**Reading a Minibinder Interface on a Carrier Domain, Change by Change**

The target is a carrier domain-containing protein from a Planctomycetota bacterium. Domains of this family typically hold their cargo on a flexible arm attached to a conserved serine.

Target sequence: MVSVSQVALMIEEAIQAVPGSVDDSIRLGNLDGWDSMGLVIFIELVKEKAGAELSVHGLRACGSCADVQQLILAADSN

The binder is a 67-residue minibinder with three helices.

Starting binder sequence: MSSPSIVKAFRELIEDLSEEELEDFKERFKRRFRELVRKSKNPKLIMKIMKSFDSVVEEALKEIKKQ

Co-folded model of the target and the binder:
């Protein structure tokens, strides 16, 4: 099970943000680095850490870390 | 066993790109990879992504240039 805080940490890792710069209330559209490349890195991080397989299309629809968390939980339950 | 999820993700990203956009994507992604390899706690993950990138992007460029 993944928390919203853990999602934020994985996003930080994927986009190489300064530690603590992505909090769990941030709007993803405001993140420099949450782009095509960040999404691919994040997809593989989630696969490795949580076993869920996400899509670029699904992640682009997410506006918040909570949205990403829900996407991960939905993918995991399939 | 590694899922082909990275290959699928790259195909999603590049399927609508022009040749110029694909070349730009390739250069930006290579730069990002160099930084990640240097800084990453998980170099195996980065290498896996890099292999998929080379495969997918180079095949796409070949298809465009067949014109």
């Amino acid at each position: 099970m993944v928390s919203v805080s853990q999602v934020a940490l994985m996003i930080e890792e994927a986009i190489q943000a300064v530690p603590g710069s992505v909090d769990d209330s941030i709007r993803l559209g405001n993140l420099d680095g949450w782009d095509s490349m960040g999404l691919v890195i994040f997809i593989e991080l989630v696969k490795e850490k949580a076993g869920a397989e996400l899509s670029v299309h699904g992640l682009r629809a997410c506006g918040s870390c909570a949205d990403v968390q829900q996407l991960i939980l939905a993918a995991d339950s399939n | 066993m590694s899922s082909p999820s990275i290959v699928k993700a790259f195909r999603e990203l590049i399927e609508d790109l022009s040749e110029e956009e694909l070349e730009d994507f390739k250069e930006r992604f290579k730069r990002r990879f160099r930084e990640l390899v240097r800084k990453s706690k998980n170099p195996k993950l980065i290498m896996k992504i890099m292999k998929s990138f080379d495969s997918v992007v180079e095949e796409a460029l070949k298809e465009i240039k067949k014109q």

Begin with the surface that the binder covers. Its center is a target helix that shows a greasy strip, Met37, Val40 and Ile41, with Ile43 and Leu45 nearby. Acidic residues surround this strip: Asp35 at one end, Glu44 and Glu48 along the helix, and Glu13 on a neighboring helix. Lys47 and Lys49 add some positive charge. At another edge, a loop containing Glu53 and Ser55 leads into Val56 and His57. A binder here has to satisfy both grease and negative charge.

The starting binder does some of each. From its first helix, Phe10 packs on the target's Val40, Leu13 packs on Ser36 and Val56, and Glu12 packs on Val56 and hydrogen-bonds to that residue's backbone. From its third helix, Ile49 packs on Val40 and Ile41. Nothing here comes from a binding experiment: the structures and the effects of every change are computed. The starting binder is the first baseline, and each variant is compared with the baseline of its moment.

1. The first variant is A9S. Ala9 sits on the binder's first helix, where it makes only slight contact with the target's Val40, Ile43 and Val56. Following A9S, this binder is predicted to bind the target about as strongly as before, so the baseline stays. Ser9 makes the same slight contacts, while the binder's Glu12 no longer packs on Val56. Serine is nearly as small as alanine, which probably explains why so little changes.

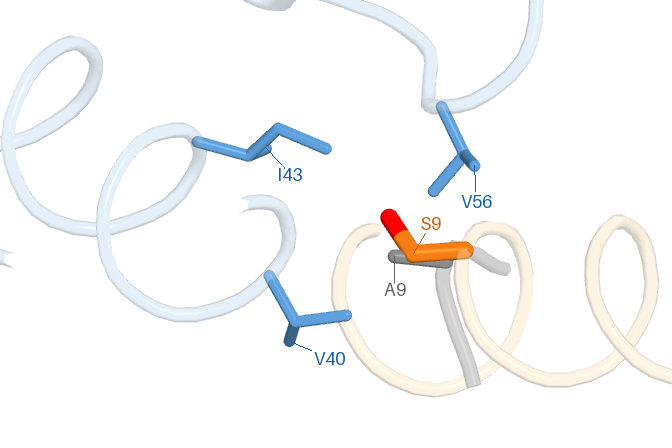
Close-up of A9S, with the old side chain in gray, the new one in orange and the target's Val40, Ile43 and Val56 in blue. Only one of the repeated predictions is pictured each time, with dashes for its possible hydrogen bonds; the text counts only contacts that most of the models share.

2. The next variant is R28L. Arg28 is on the binder's second helix and has no steady contact with the target. Owing to R28L, the complex is expected to stay about as intact as before, and the baseline is kept. Leu28 finds no steady contact either. Swapping a charged side chain for a greasy one is a large chemical step, but it likely matters little to binding at a position that does not reach the target.

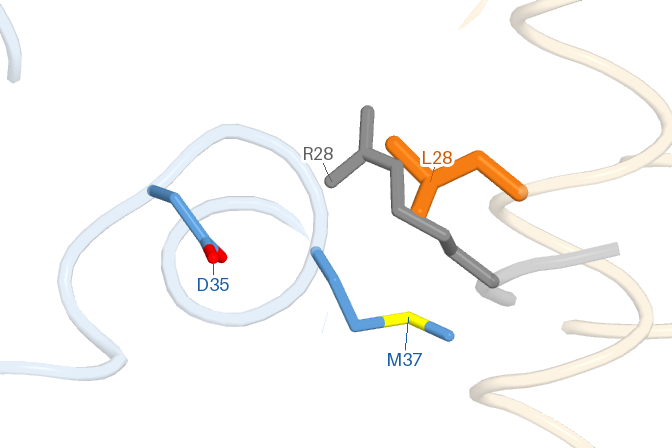
Close-up of R28L, with the target's Asp35 and Met37 drawn.

3. This variant combines S3Y + R32Y + L45V. In the baseline, Ser3, in the loop before the first helix, only grazes the target's Lys47. Arg32, on the second helix, forms a salt bridge with Asp35 and packs on Met37. The binder's Leu45, on the third helix, packs on the target's Glu44 and Leu45. Upon S3Y + R32Y + L45V, the complex with the target is predicted to form less readily, and the baseline stands. The model does not place this variant reliably, so its new contacts cannot be read. Tyrosine has no positive charge to pair with Asp35, which may be part of the cost, but the three changes came together and the blame cannot be divided.

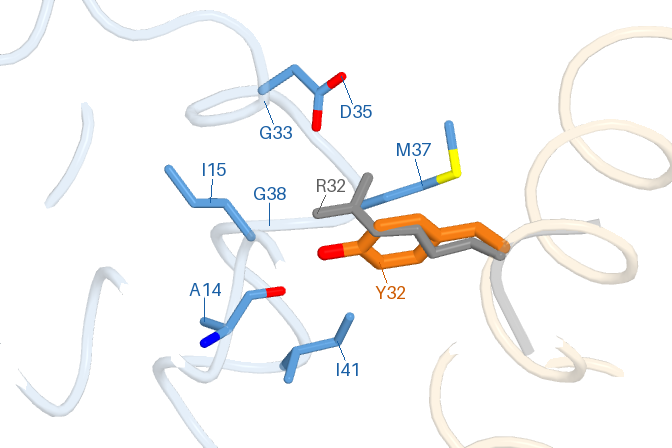
Close-up of R32Y, laid onto the earlier design's pose, with the target's Ala14, Ile15, Gly33, Asp35, Met37, Gly38 and Ile41 drawn.

4. Here the variant is F25K. Phe25, on the binder's second helix, lies near the target's Ser36 but makes little of the contact. Following F25K, this binder is predicted to bind about as strongly as before; the baseline does not change. Lys25 has no steady contact with the target, and Glu12 loses its packing on Val56. Since the phenylalanine was contributing only a slight contact, there was probably little to lose by removing it.

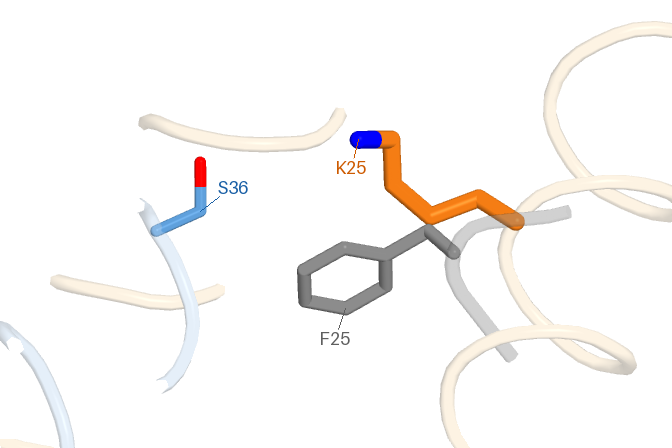
Close-up of F25K, with the target's Ser36 drawn.

5. The variant L45M returns to the third helix, where the binder's Leu45 packs on the target's Glu44 and Leu45. Owing to L45M, the complex is modelled as holding together about as well as before, and the baseline remains. Met45 packs on the same two target residues. Methionine is greasy and close to leucine in size, so it can plausibly do the same job.

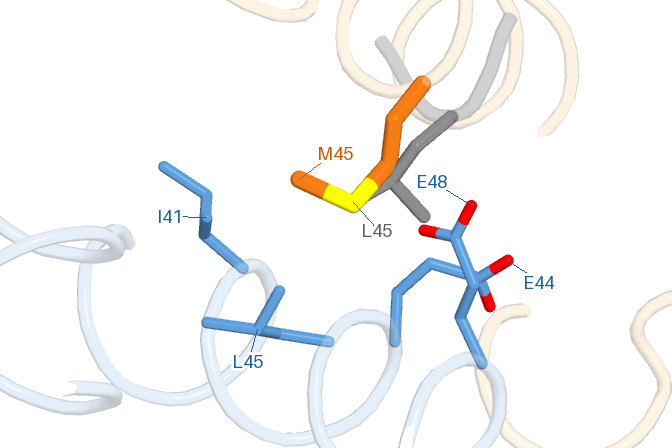
Close-up of L45M, with the target's Ile41, Glu44, Leu45 and Glu48 drawn.

6. The variant F25Y revisits Phe25 and its slight contact with Ser36. Tyrosine keeps the aromatic ring and adds a hydroxyl group. Upon F25Y, the complex with the target is expected to form about as readily as before, and the baseline stays in place. Tyr25 now packs on Ser36 and hydrogen-bonds to it, while Glu12 again loses its packing on Val56. The contacts do not show why an added hydrogen bond brings no predicted gain.

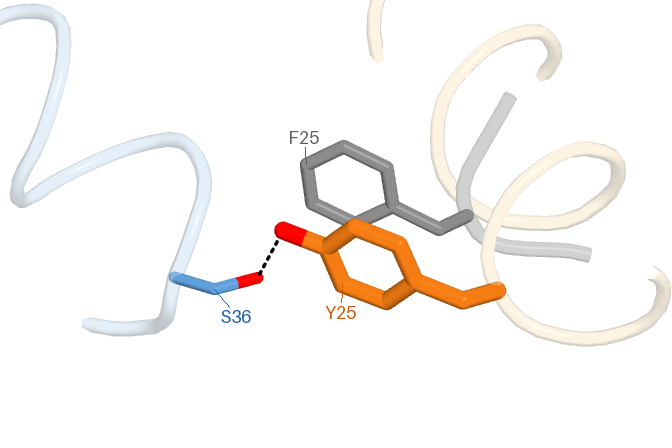
Close-up of F25Y, with the target's Ser36 drawn.

7. This variant carries F29N + L36M + K48A. Phe29, on the second helix, packs on the target's Met37. Leu36, further along that helix, packs on Gln16. Lys48, on the third helix, forms salt bridges with Glu44 and Glu48. Following F29N + L36M + K48A, this binder is predicted to bind about as strongly as before, so none of the three is carried forward. Asn29 still packs on Met37, Met36 packs on Ile41 instead of Gln16, and Ala48 has no steady contact. Phe10 also gains packing on Met37. The lost salt bridges may be offset by other changes, but this combination cannot show it.

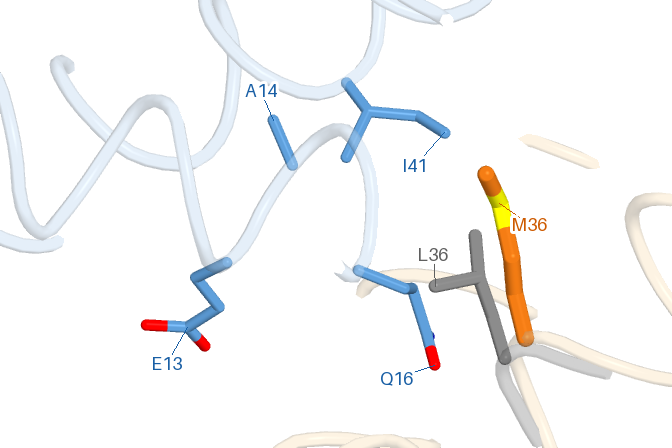
Close-up of L36M, with the target's Glu13, Ala14, Gln16 and Ile41 drawn.

8. The variant is N42R. Asn42 sits in the loop between the second and third helices and has no steady contact with the target. Owing to N42R, the complex is predicted to strengthen, and this variant becomes the new baseline. Arg42 forms a salt bridge with the target's Glu48. A long, positively charged side chain facing an acidic patch is the likely reason.

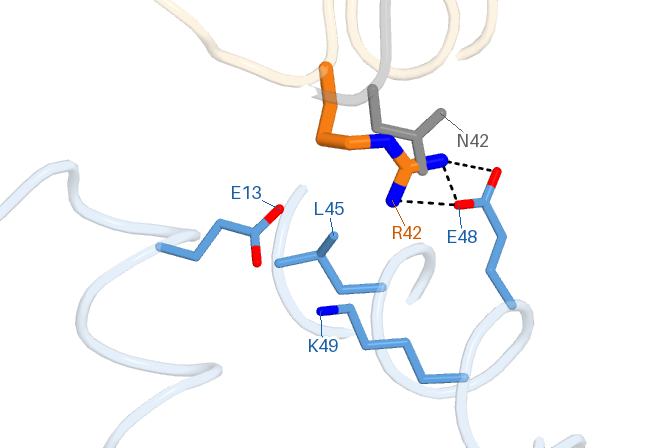
Close-up of N42R, with the target's Glu13, Leu45, Glu48 and Lys49 drawn.

9. The variant L45N is built on the Arg42 baseline, in which the binder's Leu45 still packs on the target's Glu44 and Leu45. Upon L45N, the complex with the target is predicted to form less readily, and the baseline is retained. No trustworthy placement of the variant emerges, so its contacts are unknown. Asparagine is polar and offers less greasy surface than leucine, which probably suits this spot poorly. Here a single change carries the whole effect.

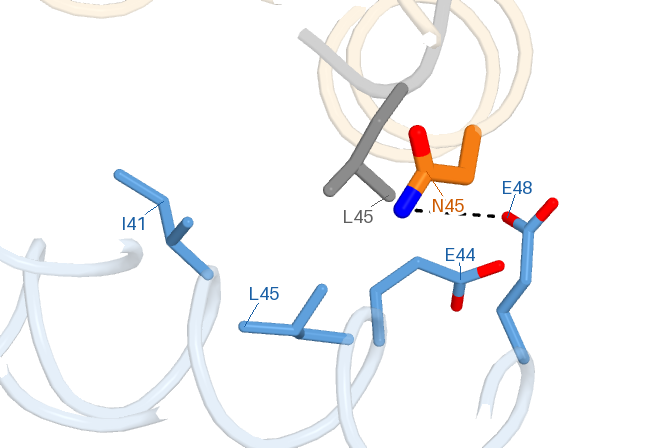
Close-up of L45N, with the target's Ile41, Glu44, Leu45 and Glu48 drawn.

10. This variant joins S3N + E12R + F29M. In the current baseline, Ser3 hydrogen-bonds to the target's Glu44. Glu12 hydrogen-bonds to the backbone of Val56 and packs on Val56 and His57. Phe29 packs on Ser36 and Met37. Following S3N + E12R + F29M, this binder is predicted to bind more weakly, and the baseline holds. The model cannot settle on a pose, so the new contacts stay unknown. E12R replaces a negative side chain with a positive one and removes the group that made the hydrogen bond. That is a plausible cause, though the other two changes may share it.

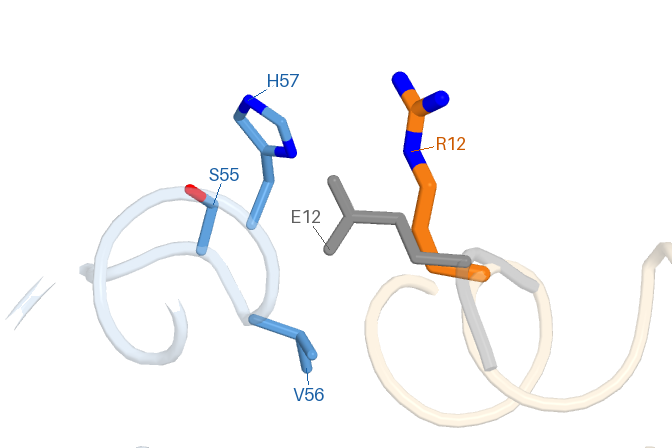
Close-up of E12R, with the target's Ser55, Val56 and His57 drawn.

11. The next variant is E12M + F25M + K48R. Glu12 has the contacts just described, Phe25 only brushes Ser36, and Lys48 packs on the target's Glu44 and forms a salt bridge with it. Owing to E12M + F25M + K48R, the complex is predicted to weaken, and the baseline is unchanged. Again the variant's pose is too uncertain to read. Methionine lacks the charged group through which Glu12 bonded to Val56, so that loss is a reasonable suspect, but the combination does not isolate it.

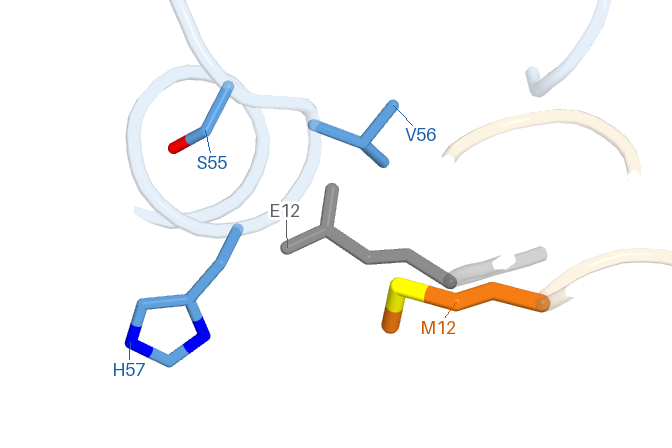
Close-up of E12M, with the target's Ser55, Val56 and His57 drawn.

12. The variant I6S changes Ile6, near the start of the first helix, which packs on the target's Glu44. Upon I6S, the complex with the target is predicted to form more readily, and Ser6 enters the baseline. Ser6 still packs on Glu44 and now hydrogen-bonds to it through both its side chain and its own backbone. Ile49 also gains packing on Glu44. A small polar residue probably suits a charged glutamate better than a purely greasy one does.

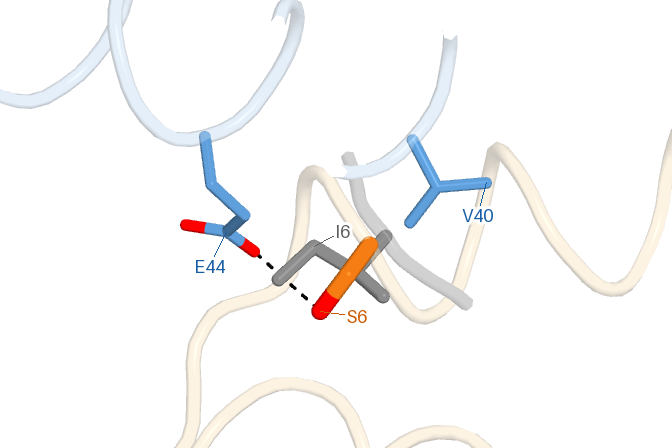
Close-up of I6S, with the target's Val40 and Glu44 drawn.

13. This variant pairs S5I + F29N. Ser5, next to Ser6, makes slight contact with the target's Ile43, Glu44, Lys47 and Glu53, while Phe29 packs on Ser36 and Met37. Following S5I + F29N, this binder is predicted to bind the target more strongly, and both changes join the baseline. Ile5 packs on Ile43, Glu44 and Glu53; Asn29 keeps Met37 but drops Ser36. Elsewhere, Phe10 gains packing on Met37 and Glu15 gains a hydrogen bond to His57, while Ser6 loses its backbone hydrogen bond to Glu44. The larger, greasier Ile5 may account for some of the gain, but the pair was not separated.

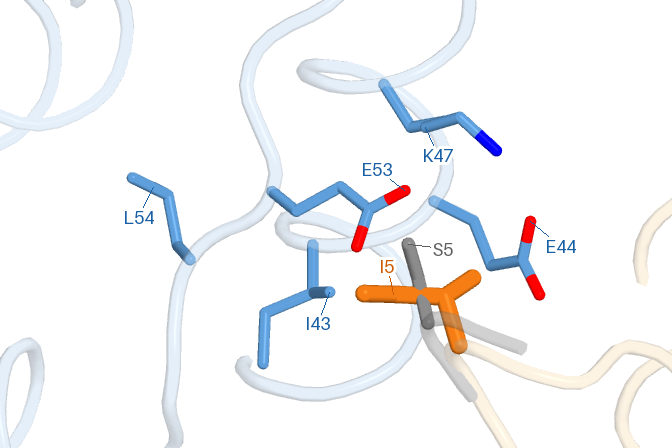
Close-up of S5I, with the target's Ile43, Glu44, Lys47, Glu53 and Leu54 drawn.

14. The variant is M1S + R32K + L45M. Met1 has no steady contact with the target. Arg32 forms a salt bridge with Asp35 and packs on Met37, and the binder's Leu45 packs on the target's Glu44 and Leu45. Owing to M1S + R32K + L45M, the complex is predicted to strengthen, and all three changes are carried forward. Lys32 keeps the salt bridge but not the packing, Met45 keeps both of its partners, and Ser1 touches nothing steadily. Arg42 now packs on the target's Leu45 but lies near the like-charged Lys49, and the binder's contacts with His57 are lost. These contacts do not explain the gain.

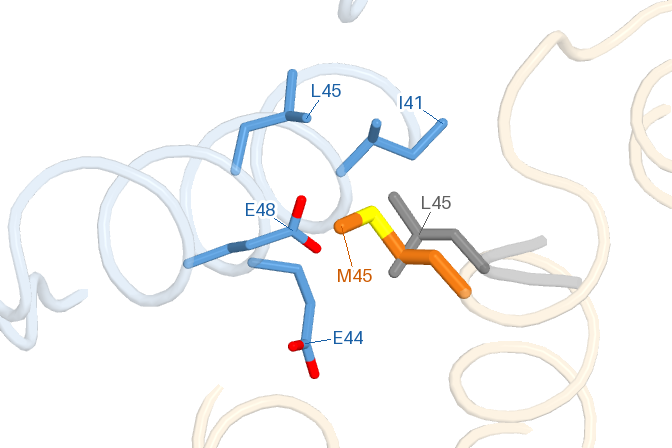
Close-up of L45M in the combined variant, with the target's Ile41, Glu44, Leu45 and Glu48 drawn.

15. The variant K32E tests the salt bridge between the new Lys32 and the target's Asp35. Upon K32E, the complex with the target is predicted to form less readily, so Lys32 stays in the baseline. Glu32 packs on Met37 but has no salt bridge. Glu12 and Glu15 regain contact with His57, and Arg42 packs on Glu13, yet these additions do not rescue the prediction. The likely reason is charge: a negative side chain now sits where a positive one had paired with an aspartate.

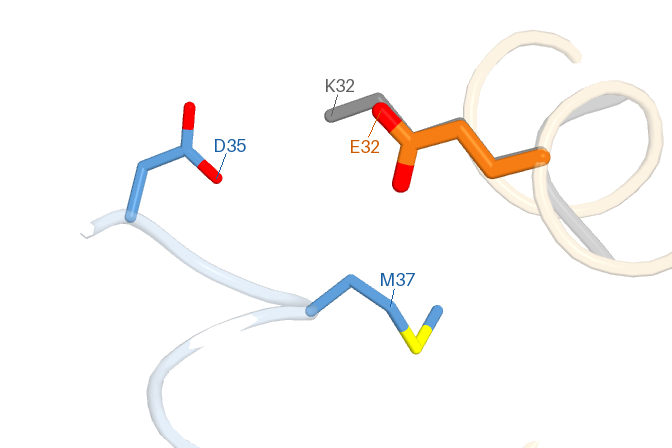
Close-up of K32E, with the target's Asp35 and Met37 drawn.

16. This variant combines F10L + F33V + V37I. Phe10, on the first helix, packs on the target's Met37 and Val40. Phe33, on the second, packs on Met37. Val37, on the same helix, has no steady contact. Following F10L + F33V + V37I, this binder is predicted to bind the target much more weakly, and the baseline is kept. Leu10 holds only Val40, Val33 merely grazes Met37, and Ile37 still touches nothing steadily. Ile5 also loses packing on Ile43 and Glu53, and Ser6 loses its hydrogen bond to Glu44. Smaller side chains in place of two aromatic rings probably cover the greasy strip less well, though the share of each change is unknown.

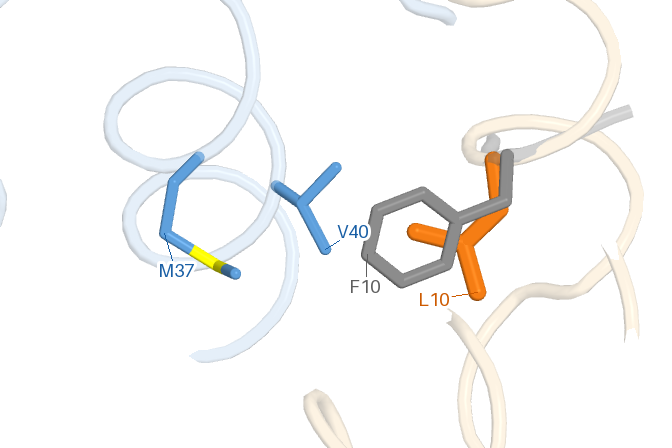
Close-up of F10L, with the target's Met37 and Val40 drawn.

17. The variant is M50R. Met50 is on the binder's third helix and has no steady contact with the target. Owing to M50R, the complex is expected to stay about as intact as before, and the baseline is unchanged. Arg50 makes no steady contact either. Its added charge probably sits too far from the target to matter much.

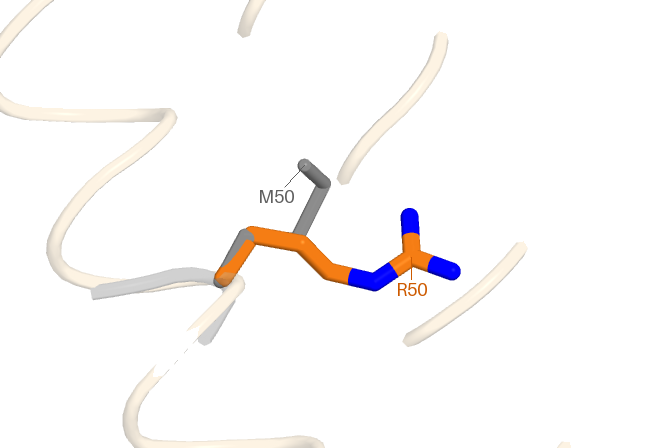
Close-up of M50R, where no target residue is close enough to be drawn.

The best design overall is therefore the baseline set by M1S + R32K + L45M, which also carries N42R, I6S, S5I and F29N. It is predicted to bind far more strongly than the starting binder.

Final binder sequence: SSSPISVKAFRELIEDLSEEELEDFKERNKRKFRELVRKSKRPKMIMKIMKSFDSVVEEALKEIKKQ

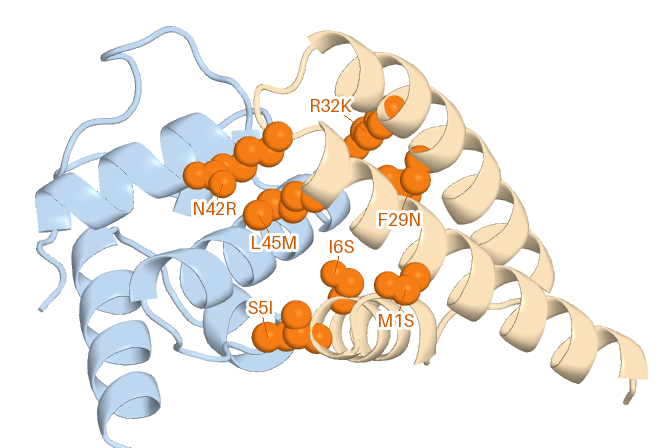
The whole final complex, with the target in pale blue, the binder in pale orange and the side chains that differ from the start shown as orange spheres.

What does this target want from a binder? At its greasy strip, the predictions favor broad, greasy side chains. Phe10 and Phe33 cover Met37 and Val40, and shrinking both, alongside a third change, came with a large predicted loss. Position 45 favors a flexible greasy residue: leucine and methionine both serve, while asparagine alone is predicted to weaken binding. Position 29 is more forgiving, since asparagine still packs on Met37 and appears in the best design.

Around the strip, the predictions favor matching the target's negative charge. Arginine at position 42 reaches Glu48, and in the final model Glu13 too. Position 32 should stay positive to pair with Asp35; glutamate there is predicted to do harm. Near Glu44, a small hydroxyl-bearing residue at position 6 does better than isoleucine, while isoleucine at the neighboring position 5 looks helpful, though it was tried only alongside F29N. Glu12 is best kept for its hydrogen bond to the backbone of Val56: both variants that replaced it are predicted to be weaker, although each carried other changes.

Positions 28 and 50, which do not reach the target, offer little to gain in these predictions, and position 25, at the edge by Ser36, tolerates both lysine and tyrosine. The main things to avoid are negative charge facing Asp35, a polar side chain at position 45, and the loss of aromatic cover over Met37 and Val40.